# Designing a minibinder for a bacterial DUF3783 domain-containing protein

The target, a bacterial DUF3783 domain-containing protein: MNEAVLLYNYKGDRLKAVRNTLLSMKIPVKTAAKKDFSKPIGTLFGLKDIEPLPDDSPNFDDELMVIKDFPHLTFNVMLKKLESHGINKMPLICALTPDNSRWSGNRLYQKVSEDHLKDNNLKVKL

The starting minibinder, 64 residues long: MYIKDLDPKNMEIKEKEIIEDENGKERNAYRVFYYSKKGIPVFYLYEDDNGEYKIIILYSLYYV

The site on the target includes strand residues Ile67 and Ile93 to Ala95, helical stretches from His72 to Glu83 and from Leu108 to Lys123, and nearby loops. Nothing here is measured: every structure and outcome is a computed prediction.

Each trial makes substitutions in the parent sequence, the best binder so far. At the start, the binder cannot be placed reliably on the target, so none of its contacts can be assigned.

## The binder's fourth strand and chain ends

What follows from L58P in the fourth strand and V64A at the C-terminus? Predicted affinity falls. Neither binder has a dependable placement, so contacts offer no explanation. Proline lacks the backbone NH used in strand pairing, and alanine offers less nonpolar surface; either could matter.

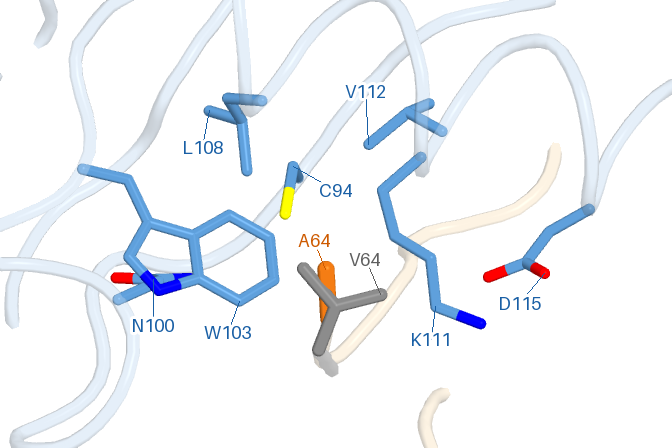
V64A near target Trp103, Lys111 and Val112, with the old side chain gray, the new one orange and target residues blue. Only one of the repeated predictions is pictured each time, with dashes for its possible hydrogen bonds; the text goes by what most predictions agree on, which may be fewer bonds.

How does the binder respond to Y59M and Y62F in that strand, with V64L at its end? Predicted affinity holds steady. Removing two hydroxyls and enlarging the terminal side chain leaves the placement uncertain.

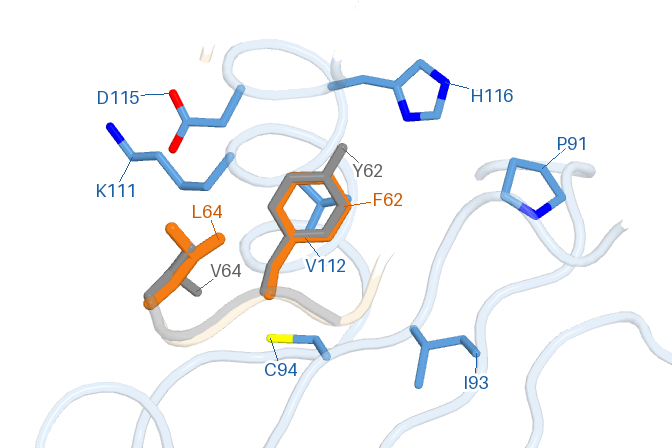
Y62F and V64L near target Ile93, Cys94 and Val112.

What if the fourth strand gains a ring through L58F and a charge through Y62R? Predicted affinity is about the same, and no clear binding mode emerges.

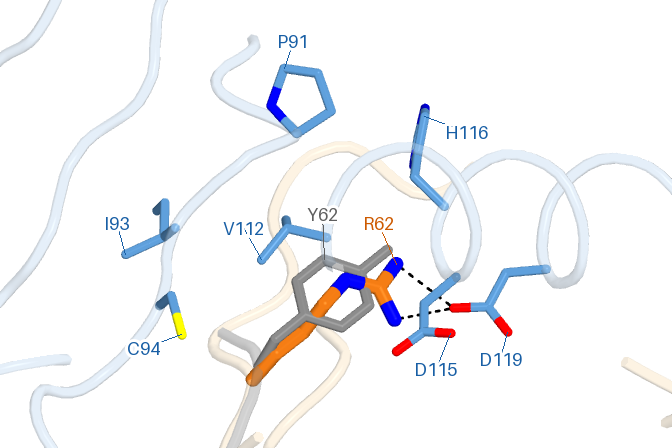
Y62R beside target Asp115, His116 and Asp119.

In the N-terminal loop, what do an added acid, Y2D, and a shorter side chain, I3V, do? They leave predicted affinity level and the interface unresolved.

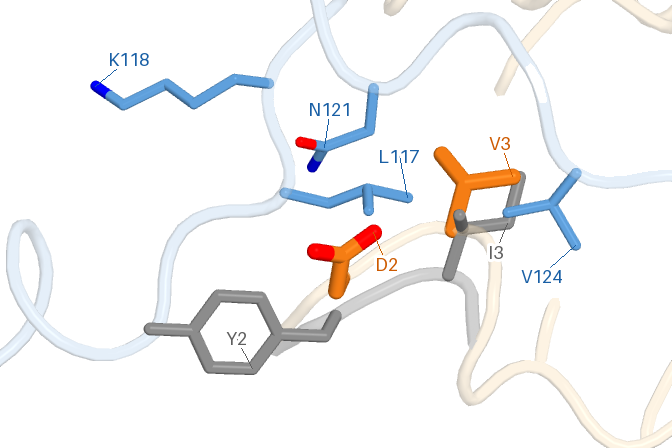
I3V and Y2D near target Leu117, Lys118 and Val124, with the old binder laid onto the new pose.

What about two nonpolar exchanges, M1L at the N-terminus and I57F in the fourth strand? Predicted affinity hardly moves, and there are no trustworthy contacts to interpret.

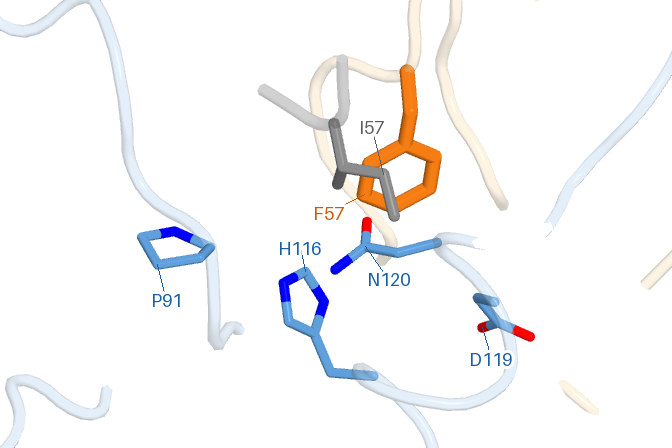
I57F near target Pro91, His116 and Asp119.

How does Y2R in the N-terminal loop fare with V42Y in the third strand? The pair makes no real difference to predicted affinity. Like aspartate before it, arginine at binder position 2 comes without a settled placement.

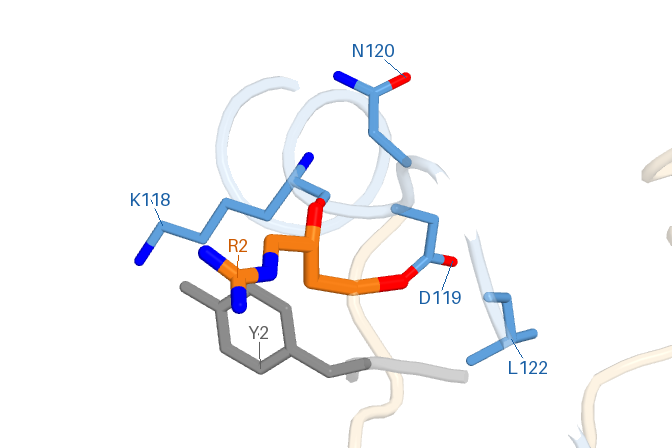
Y2R near target Lys118, Asp119 and Leu122.

What happens with K4Y in that loop, Y35N in the second strand, and I55L and L58N in the fourth? Predicted affinity stays put, with the binder's position still in doubt. The starting design remains the parent sequence.

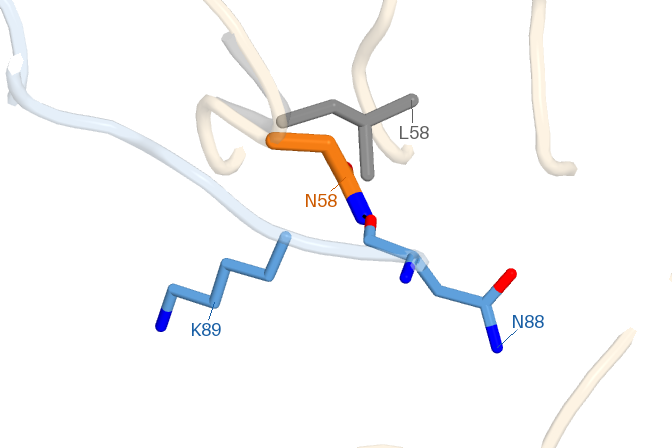
L58N beside target Asn88 and Lys89.

What comes of one substitution in each terminal loop, I3V and Y63H? Predicted affinity rises, and both enter the parent sequence. The binder now has a credible placement: its His63 rests against target Ala95, and its Val3 grazes target Asp119, Leu122 and Val124. Since I3V brings no gain alongside Y2D, histidine is the likelier contributor, perhaps fitting the target's strand better than the larger tyrosine, but it is not tested alone.

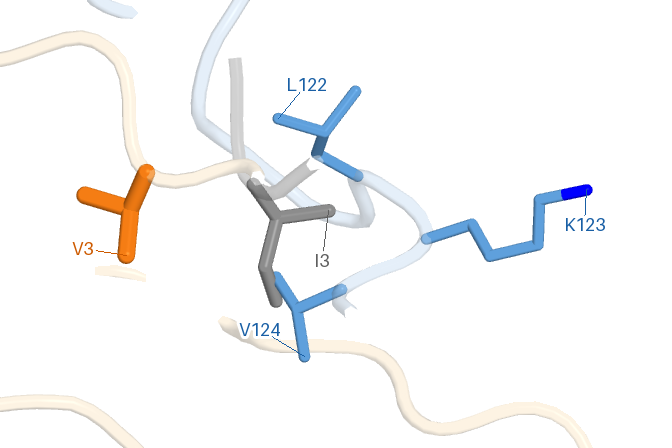
I3V near target Leu122, Lys123 and Val124.

## The paired strands and their surroundings

Binder Met11 brushes target Leu126, and binder Ile57 lies against target His116, Asp119 and Asn120. Binder Tyr59 contacts target Leu79 and Asn88 to Met90, and hydrogen-bonds to the target's Ile87 backbone. What do M11L, I57E and Y59F do?

Predicted affinity falls, and the placement becomes unreliable. Glutamate may be repelled by target Asp119, and phenylalanine cannot make the hydroxyl's hydrogen bond, though these effects cannot be separated.

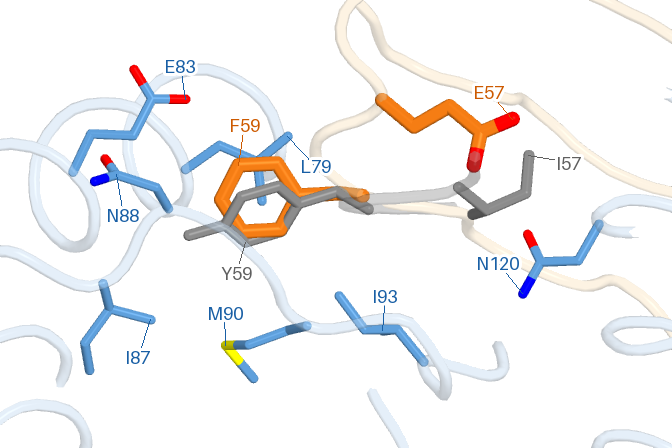
Y59F and I57E near target Leu79, Ile87, Met90 and Asn120.

Binder Glu22, in a loop, hydrogen-bonds to target Asn121, while binder Ile56, in the fourth strand, skims target Asn120 and Asn121. How do E22R and I56L fare?

They lower predicted affinity, leaving no dependable interface. Reversing the charge may disrupt the hydrogen bond, and leucine suits a strand less well than isoleucine.

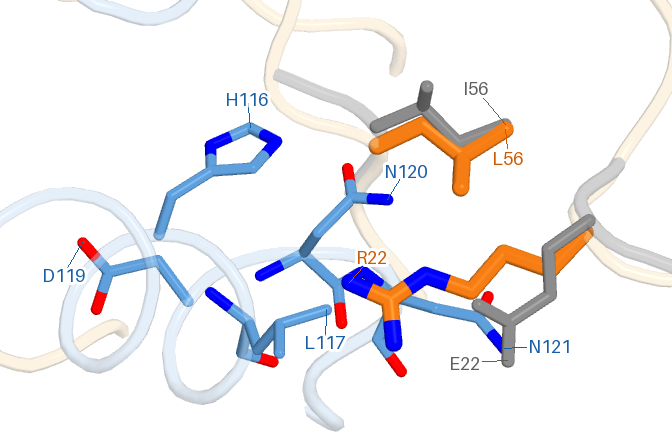
E22R and I56L near target Asn120 and Asn121, with the variant laid onto the earlier design's pose.

The backbones of binder Lys4 and Leu58 bond to target Lys125 and Met90 respectively, and binder Lys37 just reaches target His72. Binder Tyr62 pairs its backbone with target Ile93 and Ala95, contacts target Cys94, Val112, Asp115 and His116, and hydrogen-bonds to that histidine. What follows from K4S, K37L, L58F and Y62S?

Predicted affinity falls sharply, and the binder loses its defined position. Serine cannot fill the tyrosine ring's space, which makes Y62S a plausible cause among the four.

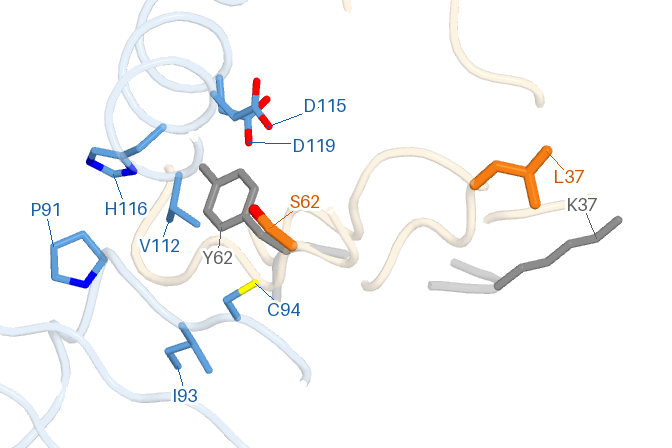
Y62S and K37L, with target Cys94, Val112 and His116.

Binder Leu61 nestles among target Ile67, Phe75 and Ile93 to Ala95. Binder Phe33, in the second strand, meets target Glu83, and binder Lys4 has its backbone bond to target Lys125. What about K4I, F33R and L61V?

Predicted affinity drops, and the new contacts cannot be assigned. Valine may be too short for that hydrophobic patch, although either accompanying substitution could contribute.

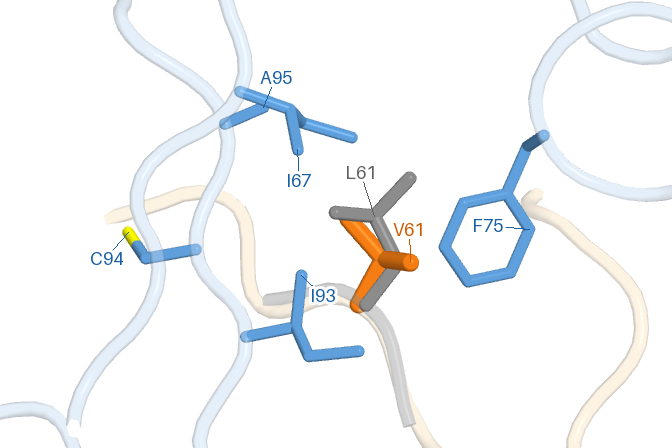
L61V among target Ile67, Phe75, Ile93, Cys94 and Ala95.

## The face of the binder's sheet

In the binder's third strand, Pro41 has no lasting partner and Val42 grazes target Leu79. In the fourth, Ser60 lightly touches target Met90, Pro91 and Ile93. What do P41H, V42I and S60T do?

Predicted affinity rises sharply, and all three join the parent sequence. Their own contacts are slight: binder His41 with target Asp119, Ile42 with target Phe75, and Thr60 with target Ile93 and Asp119. However, the binder shifts. Its Glu15 and Glu17 form salt bridges with target Lys80, while its Lys4 and Leu6 lose backbone bonds to target Lys125. Removing proline and adding threonine may regularize the sheet and favor this position, but the credit belongs to the group.

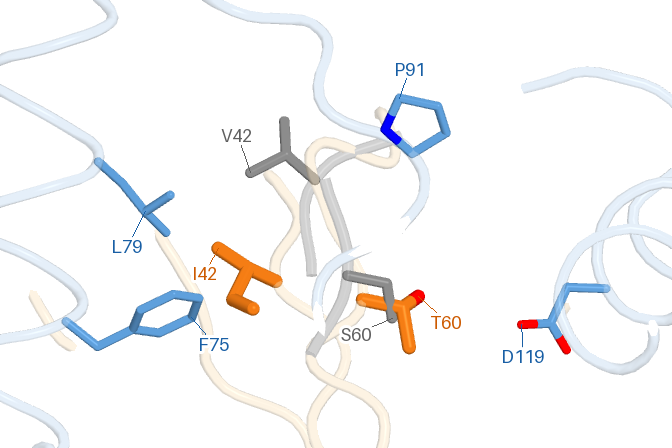
S60T and V42I near target Phe75, Leu79, Pro91 and Asp119.

Binder Asn28 and Tyr30, in the second strand, and Lys37, in the following loop, have no persistent target partners. What comes of N28L, Y30L and K37E?

Predicted affinity is essentially unchanged, and the parent sequence stands. The new residues also stay clear of the target, which probably explains the tolerance. Contacts gained elsewhere, with target Lys123 and Lys125, bring no evident benefit.

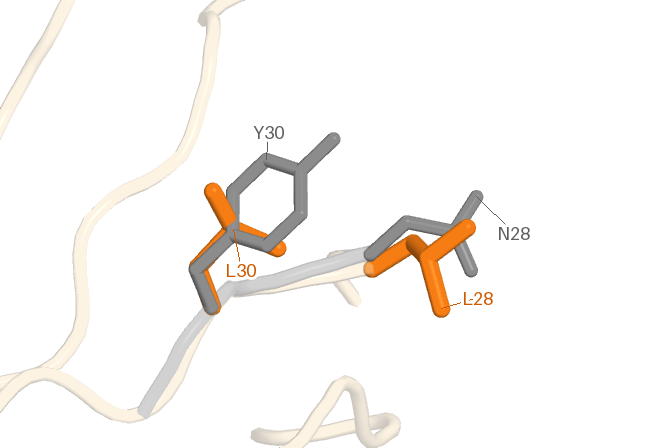
N28L and Y30L, with no target residue close enough to draw.

Binder Tyr2 leans on target Val124, and binder Tyr35 contacts and hydrogen-bonds to target His72. The binder's strand residues Ser36 and Glu47 have no steady partners. How do Y2D, Y35L, S36T and E47I fare?

Predicted affinity rises, and all four are carried forward. Of the new residues, only Leu35 consistently touches the target, still at His72. Binder Glu12 now hydrogen-bonds to that histidine, and binder Lys14 meets target Asn76. Leucine may leave room for the first strand to approach, while threonine and isoleucine may steady the sheet.

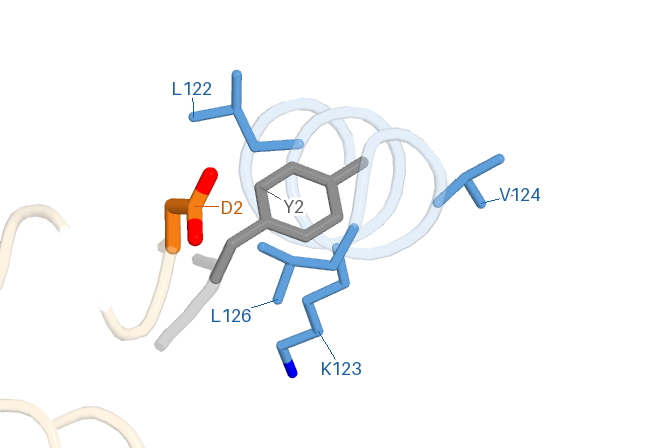
Y2D near target Leu122, Lys123, Val124 and Leu126.

## Side chains against the target's helices

Binder Arg31 hydrogen-bonds to target Asn76, lies against the like-charged target Lys80 and forms a salt bridge with target Glu83. Binder Tyr62 retains its earlier contacts and also bonds to target Asp119. Binder Ile57 touches target Lys123, and binder Asp2 has no regular partner. What happens with D2M, R31N, I57Y and Y62S?

There is a large fall in predicted affinity. The binder shifts, with its Met2 on target Leu126 and its Tyr57 on target Lys123. Its Asn31 loses the salt bridge and hydrogen bond, and its Ser62 keeps the strand pairing but loses target Asp115, His116 and Asp119. Both seem too short to reach their helices properly, and a new salt bridge from binder Lys38 to target Asp115 does not compensate.

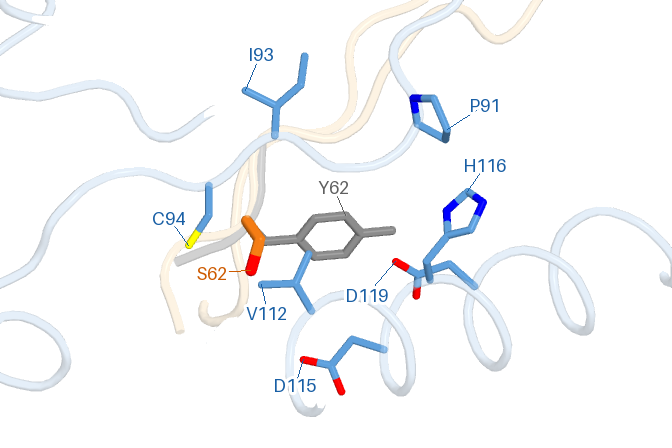
Y62S near target Ile93, Val112, His116 and Asp119.

Binder Tyr59 now contacts target Leu79, Glu83, Asn88 and Met90, hydrogen-bonding to the glutamate. Binder Val64 rests on target Trp103, Lys111 and Val112. Binder Arg31 spans target Asn76 to Glu83, and binder Val3 has no steady partner. What follows from V3I, R31K, Y59F and V64I?

Predicted affinity falls steeply. In a shifted position, binder Ile3 gains contacts around target Leu117, and binder Ile64 adds target Leu108. Binder Lys31 keeps the salt bridge but loses target Asn76, and binder Phe59 loses its bond to target Glu83. The binder's first strand also gives up hydrogen bonds to target His72 and Asn76. These polar losses may outweigh the added packing.

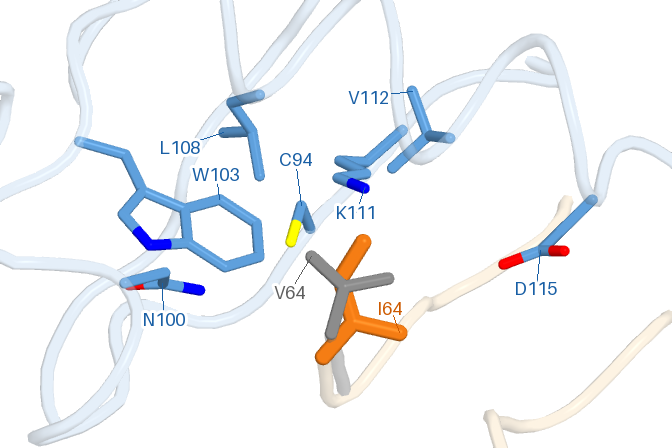
V64I near target Trp103, Leu108, Lys111 and Val112.

## The whole interface

The best design carries Y2D, I3V, Y35L, S36T, P41H, V42I, E47I, S60T and Y63H. Its interface is confidently modelled, and its predicted affinity is far above that of the start.

Its sequence: MDVKDLDPKNMEIKEKEIIEDENGKERNAYRVFYLTKKGIHIFYLYIDDNGEYKIIILYTLYHV

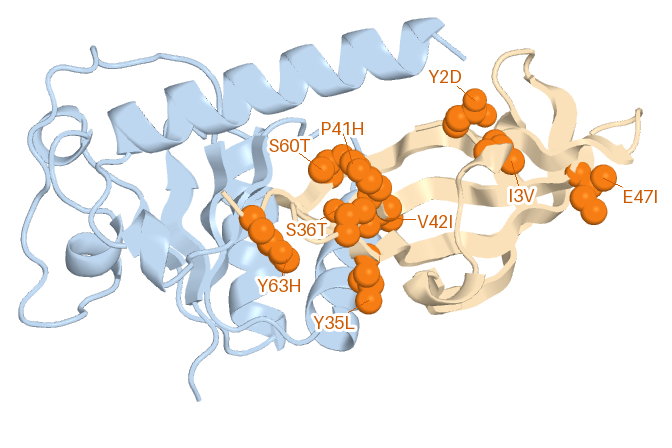
The final complex, with the target pale blue, the binder pale orange and side chains that differ from the start as orange spheres.

The predictions favor a binder whose fourth strand pairs with target Ile93 and Ala95. That strand carries hydrophobic Leu61 against target Ile67 and Phe75, and two tyrosines that both pack and hydrogen-bond: Tyr59 to target Glu83, and Tyr62 to target His116 and Asp119. The binder's nonpolar Val64 covers target Trp103 while its backbone bonds to target Thr97 and Asn100.

Across the binder's sheet, they favor strand-forming residues, nonpolar Phe33, Leu35 and Ile40 around target His72, and a long, positive Arg31 reaching target Asn76 and Glu83. Acids complete this face, with binder Glu12 at target His72 and binder Glu15 and Glu17 at target Lys80.

Although every substitution is tested in company, the predictions argue against proline in the binder's strands, an acid at its position 57, shorter side chains at 31, 61 or 62, and removing the hydroxyl at 59.